# Side-chain swaps in an antibody Fv directed at the ARID domain of lysine-specific demethylase 5C

The target was the ARID domain of mouse lysine-specific demethylase 5C, an enzyme that removes methyl groups from histone H3. The site was a largely helical surface bearing both charged and hydrophobic side chains.

Target sequence: TRVKLNYLDQIAKFWEIQGSSLKIPNVERRILDLYSLSKIVVEEGGYETICKDRRWARVAQRLNYPPGKNIGSLLRSHYERIVYPYEMYQS

Starting Fv: VH: EVQLVQSGAEVKKPGESLKISCKGSGYDFTKYWIGWVRQMPGKGLEWMGIILPVLSDIRYSPSFQGQVTISADKSITTAYLQWSSLKASDTAMYYCARLKHIPKEDDPMLWGQGTLVTVSS VL: DIVMTQTPLSSPVTLGQPASISCRSSQSLVLLTGKNELSWLQQRPGQPPRLLIYEASNRASGVPDRFSGSGAGTDFTLKISRVEAEDVGVYYCMQDKRQPLTFGGGTKVEIK

Modelled complex:
Amino acid sequence: TRVKLNYLDQIAKFWEIQGSSLKIPNVERRILDLYSLSKIVVEEGGYETICKDRRWARVAQRLNYPPGKNIGSLLRSHYERIVYPYEMYQS
Amino acid sequence: EVQLVQSGAEVKKPGESLKISCKGSGYDFTKYWIGWVRQMPGKGLEWMGIILPVLSDIRYSPSFQGQVTISADKSITTAYLQWSSLKASDTAMYYCARLKHIPKEDDPMLWGQGTLVTVSS
Amino acid sequence: DIVMTQTPLSSPVTLGQPASISCRSSQSLVLLTGKNELSWLQQRPGQPPRLLIYEASNRASGVPDRFSGSGAGTDFTLKISRVEAEDVGVYYCMQDKRQPLTFGGGTKVEIK
Repeated sequence: TRVKLNYLDQIAKFWEIQGSSLKIPNVERRILDLYSLSKIVVEEGGYETICKDRRWARVAQRLNYPPGKNIGSLLRSHYERIVYPYEMYQS
Repeated sequence: EVQLVQSGAEVKKPGESLKISCKGSGYDFTKYWIGWVRQMPGKGLEWMGIILPVLSDIRYSPSFQGQVTISADKSITTAYLQWSSLKASDTAMYYCARLKHIPKEDDPMLWGQGTLVTVSS
Repeated sequence: DIVMTQTPLSSPVTLGQPASISCRSSQSLVLLTGKNELSWLQQRPGQPPRLLIYEASNRASGVPDRFSGSGAGTDFTLKISRVEAEDVGVYYCMQDKRQPLTFGGGTKVEIK
């Protein structure tokens, strides 16, 4: 919880310093867990690898989303927009 | 040793162009925001804008938008501040500063030594 | 824009006595973790600014413990417990929570 809260502070500050407010999207009527999404993407080999291997559905599964409904594609879109720029900055 | 080293003092005439530099060394230049700060004679500090080289993201404070150009060359770890046509009111000390890296602990803000720009006829 | 207001503008102080500088922001500087994005800088005559305090209360490396920062939200204070001759200069607060980054107007500390 403390690690997750710290992560949320950091990514929010990253966007605020660029003049944007972080707005966390809802996916399947729950607030998207940006910390878990970031962690799972790293464990799966990173954004480029997941895209190349077409494994965004695997990412959705690991986040406990139901199969079907094309949730993997939605998660990729949110990751690209919100998390990926911060990952490039922090790495 | 982590440091920011700025180019030397400049004496210019109104209407001339100028590009001053800030070379960062001892750290991963691309992963830190570098900002420029103006201090007019006898006055306080003003943020002019910031750049994050890894994303090529440049943000200007509103009063400096359109007045200067901020850029960086990652291959020589150098940030730049540039005027196309200097005015006498541009006479000031200019500092570069490297912001704290957001996720890192004990990674403090650093300042360059300053570049004095004098613009007079 | 977040406006940073410092008081006093000038703080003449007797050597060895305390000094206190106030900084007020127009918007809260607090983050989710409770950290405050407020720094204090020192600029000695003829020198570049130097970081003294970050996150409202943390002293930067090499800064003497006679300097302390406190406050939260919109109200912050820098204190020098016993002013020394080397403390003469101008002190600035600065917020780095939100673009555009902004400074306070500065407080000149001088020996009277």

Binder residues carry the prefix H: (heavy chain) or L: (light chain), and target residues carry none. Numbering is sequential along each chain and follows no antibody scheme. In the starting model, the heavy chain covered F14, I17, Q18 and the region around Y89, while the light chain faced L5 and the charged residues D9, K13 and E16.

All structures and binding changes were computational predictions, and none was checked by experiment. Each candidate was made from the best design at that point, termed the parent.

## Candidate 1: H:D57Q, L:L32K and L:R98N

The predicted outcome of H:D57Q, L:L32K and L:R98N was a loss of binding. In CDR-L1, L:L32 had rested against L5 and D9 with a backbone hydrogen bond to D9, whereas lysine only grazed them. H:Q57 in CDR-H2 largely let go of Q18, and L:N98 in CDR-L3 reduced a salt bridge with E16 to a hydrogen bond. Any of these changes could have contributed, and the parent was kept.

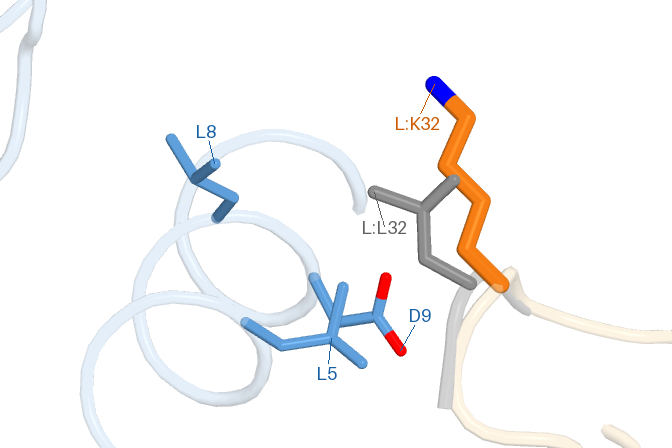
L:L32K near L5, L8 and D9, with the old side chain in gray, the new one in orange and target residues in blue. Only one of the repeated predictions is pictured each time, with dashes for its possible hydrogen bonds; the discussion ignores those that don't recur across predictions.

## Candidate 2: H:T30A

After H:T30A, the binder was expected to match the parent in affinity. Neither threonine nor alanine at this CDR-H1 position made lasting contact with the target, so the hydroxyl probably contributed little. The swap was not adopted.

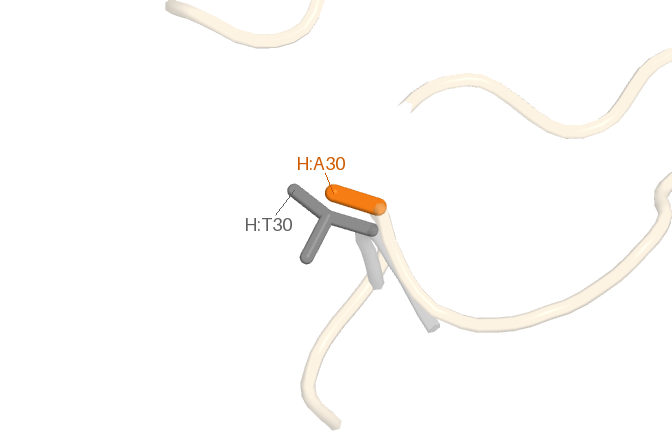
H:T30A, with no target residue near enough to be drawn.

## Candidate 3: H:P103G

Computed against the parent, H:P103G was flat for binding. The CDR-H3 proline had only brushed Q10, Y86, Y89 and Q90, and glycine brushed Q10 alone. The backbone of H:I102 gained a hydrogen bond to Q90, while L:R98 traded its salt bridge with E16 for simple packing. These shifts may have offset each other, and the parent stood.

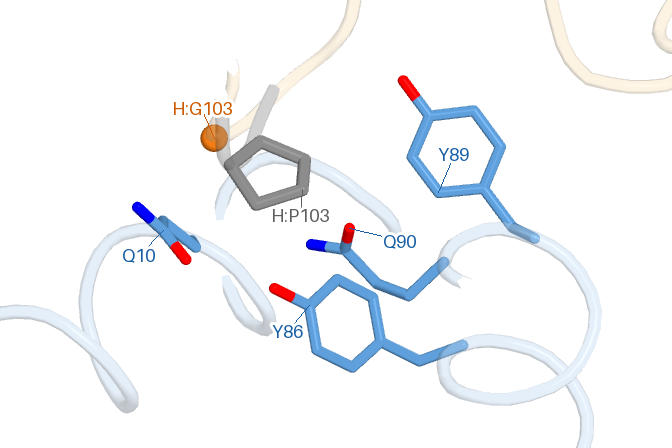
H:P103G with Q10, Y86, Y89 and Q90.

## Candidate 4: L:L32I, L:K35L and L:E37F

The set L:L32I, L:K35L and L:E37F was of interest because it left predicted binding about the same. L:I32 shifted its packing to L8 and A12 but kept the backbone bond to D9, and L:L35 settled against D9. L:F37 still lay on K13, without the glutamate's salt bridge, and L:Q99 lost its backbone bond with E16. The more hydrophobic CDR-L1 seemed to exchange polar contacts for packing at no net profit, and was not retained.

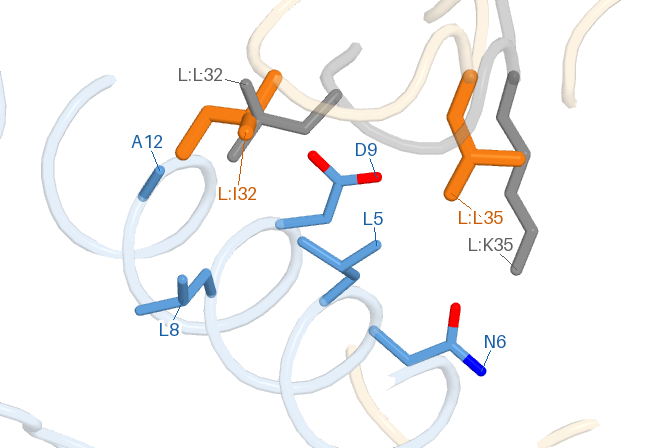
L:L32I and L:K35L with L5, N6, L8, D9 and A12.

## Candidate 5: H:I102L, L:L32V and L:L101W

The modelled result of H:I102L, L:L32V and L:L101W was weaker engagement. In CDR-H3, leucine kept much of the isoleucine's footing on K13, F14 and Y89, and both it and L:W101 packed against I17. However, the shorter L:V32 lost its hold on D9, L:T33 lost its backbone bond to D9, and H:R59 released Q18. Those losses may have outweighed the added packing, though no single swap could be blamed. The parent was kept.

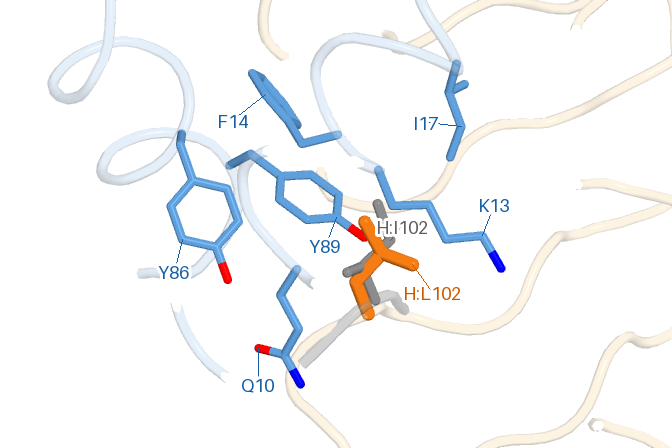
H:I102L with Q10, K13, F14, I17, Y86 and Y89.

## Candidate 6: L:K97R

After L:K97R, the binder showed a slight predicted gain in affinity over the parent. Lysine and arginine at this CDR-L3 position both made only marginal contact with E16. Nearby, L:Q99 gained packing on Q18 and lost its backbone bond with E16. The contacts did not clearly explain the gain. The swap was carried forward.

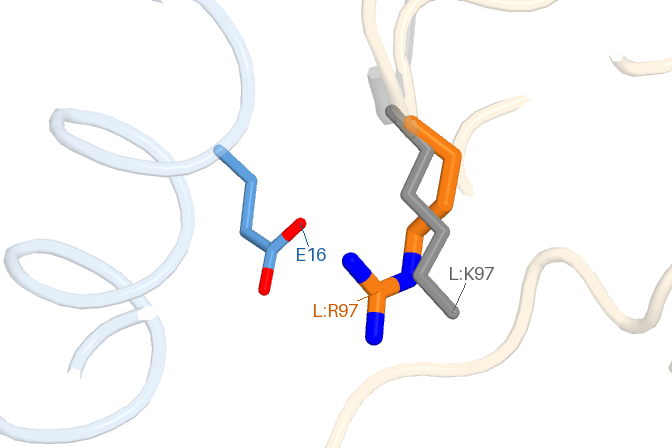
L:K97R beside E16.

## Candidate 7: H:K104R

Relative to the parent, H:K104R was computed to be neutral for binding. The CDR-H3 lysine had no persistent partner, while arginine reached the backbone of Q90 with a hydrogen bond. Such a bond may do little more than replace one to water. The swap was not adopted.

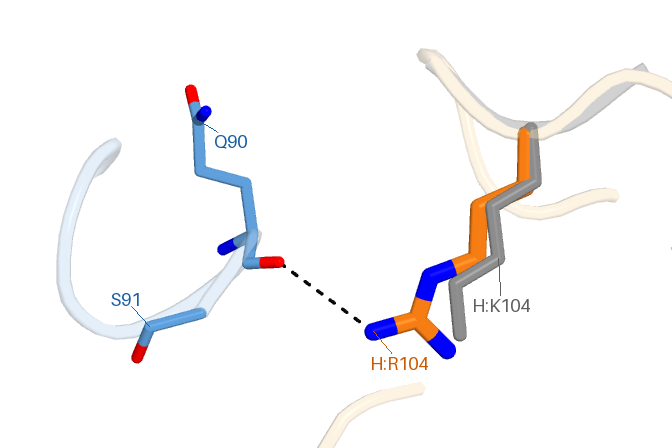
H:K104R with Q90 and S91.

## Candidate 8: L:L32F

L:L32F was informative in that it did not move predicted binding. Phenylalanine packed against L8, D9 and A12, where leucine had met L5 and D9, and the backbone bond to D9 persisted. As with isoleucine earlier, a different hydrophobic shape appeared tolerable while that bond survived. Leucine stayed in the parent.

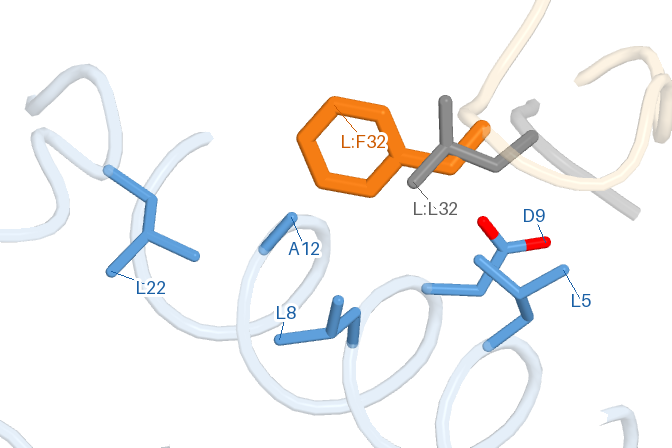
L:L32F with L5, L8, D9, A12 and L22.

## Candidate 9: L:T33Y

The predicted outcome of L:T33Y was an improvement in binding. Tyrosine gave up the threonine's side-chain hydrogen bond to D9 and its contact with N6, but kept the backbone bond to D9 and lay across L5, L8 and D9. Its CDR-L1 neighbours also shifted, bringing L:L31 onto K13 and L:L32 onto A12. Broader nonpolar coverage of the helix plausibly repaid the lost bond. This candidate became the parent.

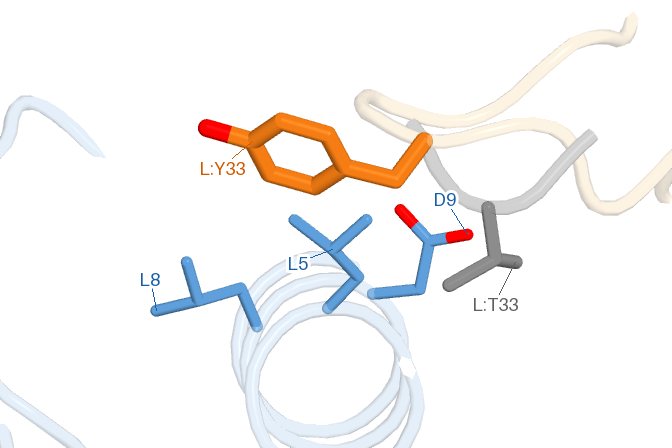
L:T33Y with L5, L8 and D9, the old binder superposed on the new pose.

## Candidate 10: L:K35F

After L:K35F, modelled affinity was on a par with the parent's. Phenylalanine lost the lysine's hydrogen bond to N6 but preserved both the packing and the backbone bond with D9. This suggested that a positive charge was dispensable here. The parent was unchanged.

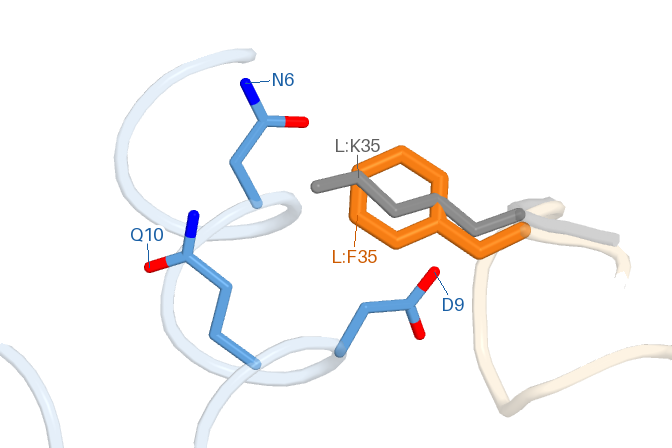
L:K35F with N6, D9 and Q10.

## Candidate 11: L:Q99L

Computed against the parent, L:Q99L was slightly negative for binding. The CDR-L3 glutamine had hydrogen-bonded to the backbone of I17, whereas leucine could only pack against I17 and G19. The neighbouring salt bridge from L:R98 to E16 also disappeared. A polar side chain may better suit this helix end, where backbone groups lack their usual partners. The swap was discarded.

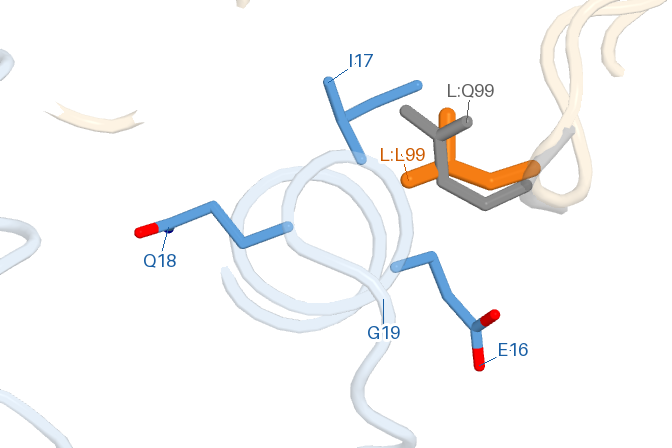
L:Q99L with E16, I17, Q18 and G19.

## Candidate 12: H:W33F, L:Y33T and L:Q99S

The set H:W33F, L:Y33T and L:Q99S was of interest because it slightly improved predicted binding. In CDR-H1, phenylalanine met F14, I17, Q18 and Y89, as tryptophan had. L:T33, a return to the starting residue, regained its side-chain bond to D9. L:S99 packed on I17 and formed a hydrogen bond between its backbone and that of E16. Elsewhere, H:L52 replaced H:L55 against F14, and L:L101 closed onto I17. All three swaps were carried forward, although this comparison alone could not apportion the gain.

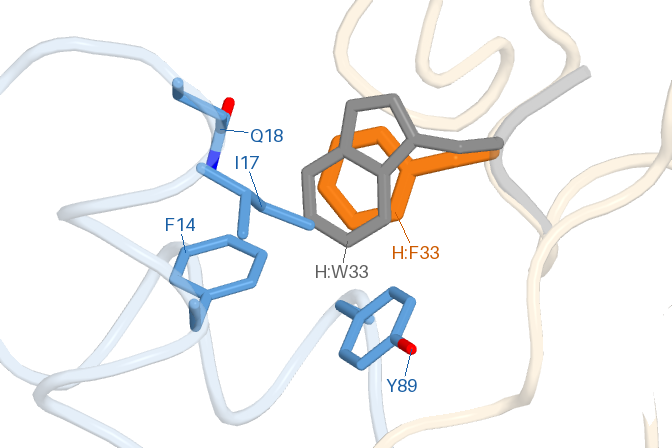
H:W33F with F14, I17, Q18 and Y89.

## Candidate 13: H:F33W

The modelled result of H:F33W was a loss of binding. Tryptophan touched the same target residues as phenylalanine, but H:L52 ceded F14 to H:L55, L:L101 left I17, and H:K100 came close to the like-charged K13. The larger ring probably disturbed the fit of its neighbours. This isolated reversal supported a role for H:W33F in the preceding gain, and phenylalanine was kept.

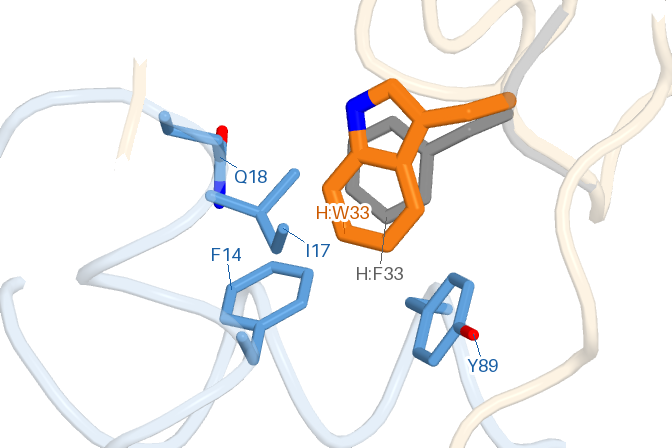
H:F33W with F14, I17, Q18 and Y89.

## Candidate 14: H:F33L

After H:F33L, the binder was expected to lose affinity relative to the parent. Leucine held on to Q18 but no longer reached F14, I17 or Y89, and H:R59 lost its bond to the Q18 backbone. Taken with the tryptophan result, this implied that a phenyl ring was large enough to span the patch without crowding it. H:F33 remained.

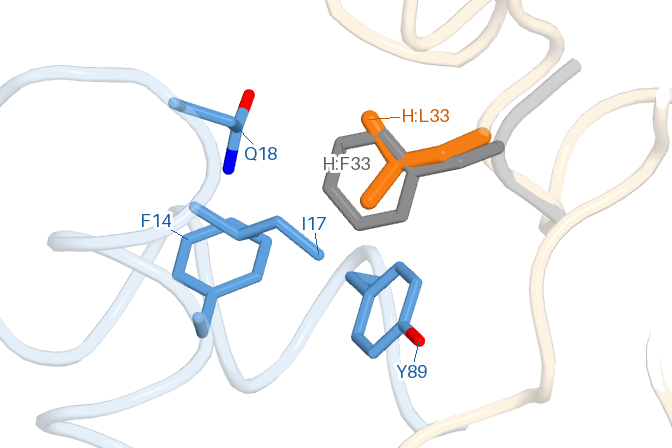
H:F33L with F14, I17, Q18 and Y89.

## Candidate 15: H:H101W

Compared with the parent, H:H101W was computed to be negative for binding. Both side chains lay against Y89 and Q90, but only the CDR-H3 histidine hydrogen-bonded to the Y89 backbone. With tryptophan, H:K100 also approached K13 and L:L101 left I17. The extra bulk apparently cost a well-placed polar contact without reaching new partners. The parent was kept.

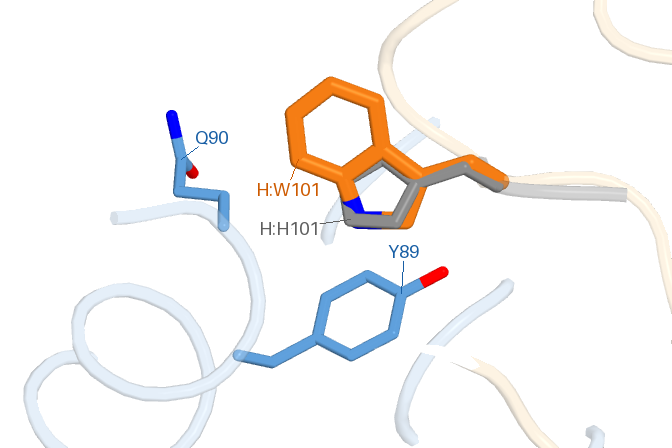
H:H101W with Y89 and Q90.

## Candidate 16: H:D28T, H:D57S and L:E37Q

Together, H:D28T, H:D57S and L:E37Q were informative in that they slightly strengthened predicted binding. H:S57 hydrogen-bonded to Q18, which the aspartate had scarcely reached, although H:R59 lost its bond to the Q18 backbone. L:Q37 stayed against K13, with a hydrogen bond replacing the salt bridge. H:T28, like the aspartate before it, made no stable contact, but nearby H:K31 gained a bond to the M88 backbone. Each swap removed a negative charge, perhaps lowering the cost of shedding water, but their effects were not separated. All three were carried forward.

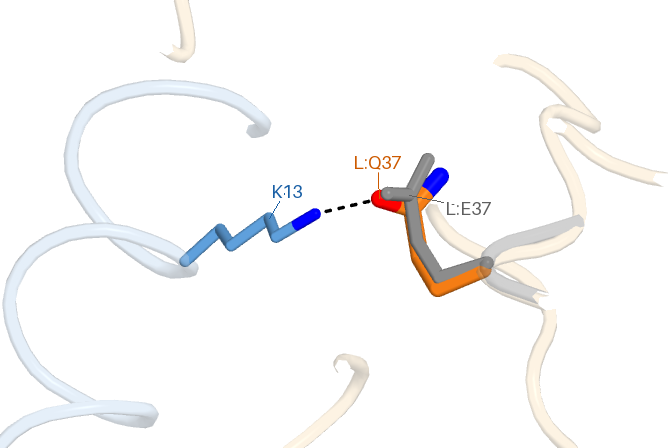
L:E37Q beside K13.

## Candidate 17: H:H101I

The predicted outcome of H:H101I was a loss of binding. Isoleucine sat among Q10, K13, F14, I17 and Y89, and its own backbone bonded to K13 and Y89. However, the histidine's bond to the Y89 backbone and its packing on Q90 were gone, and H:K31 withdrew from M88 and Y89. As with tryptophan, losing the histidine's bond seemed costly, here despite wider contact. The swap was not adopted.

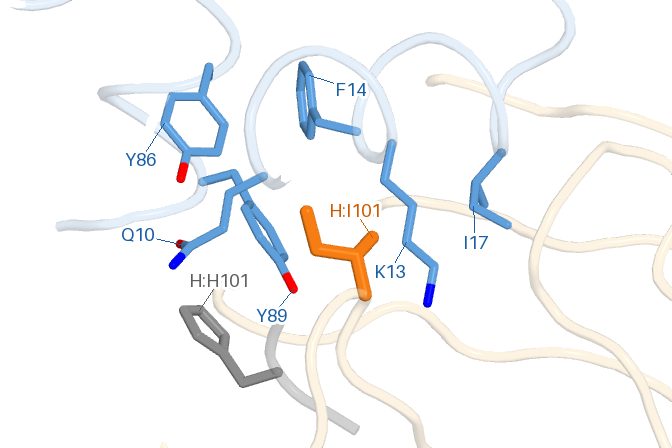
H:H101I with Q10, K13, F14, I17, Y86 and Y89, the old binder superposed on the new pose.

## The resulting design

Candidate 16 was the best design overall. It differed from the start by H:D28T, H:W33F, H:D57S, L:E37Q, L:K97R and L:Q99S. It was predicted to bind far better than the starting Fv, and its interface was modelled with confidence.

Final Fv: VH: EVQLVQSGAEVKKPGESLKISCKGSGYTFTKYFIGWVRQMPGKGLEWMGIILPVLSSIRYSPSFQGQVTISADKSITTAYLQWSSLKASDTAMYYCARLKHIPKEDDPMLWGQGTLVTVSS VL: DIVMTQTPLSSPVTLGQPASISCRSSQSLVLLTGKNQLSWLQQRPGQPPRLLIYEASNRASGVPDRFSGSGAGTDFTLKISRVEAEDVGVYYCMQDRRSPLTFGGGTKVEIK

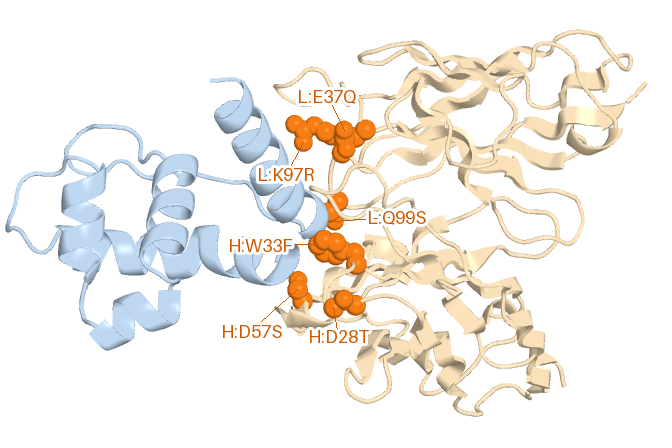
The final complex, with the target in pale blue, the binder in pale orange and side chains that differ from the start as orange spheres.

## What the predictions favored at this site

The heavy chain carried the hydrophobic center of the interface, around F14, I17 and Y89. There the predictions favored a medium-sized aromatic ring, H:F33, over both tryptophan and leucine, with aliphatic support from H:L52 and H:I102. They also favored H:H101, which could both pack and hydrogen-bond to the Y89 backbone, over tryptophan or isoleucine.

The light chain handled the charged residues. D9 was held by backbone bonds from L:L32 and L:T33. The former position tolerated isoleucine or phenylalanine, and at the latter, tyrosine gave a predicted gain on its own even though the final design carried threonine. K13 paired with the acidic L:D96, and E16 with the basic L:R97 and L:R98. Neutral polar side chains were favored at H:S57, L:Q37 and L:S99, although each arrived only in combination with other swaps.

The predictions argued against resizing H:F33, against trading hydrogen bonds to the target backbone near I17 or Y89 for hydrophobic bulk, and, less directly, against loosening the hold of CDR-L1 on D9. An added contact did not reliably help, and the fit of neighbouring residues appeared to matter alongside that of the swapped one.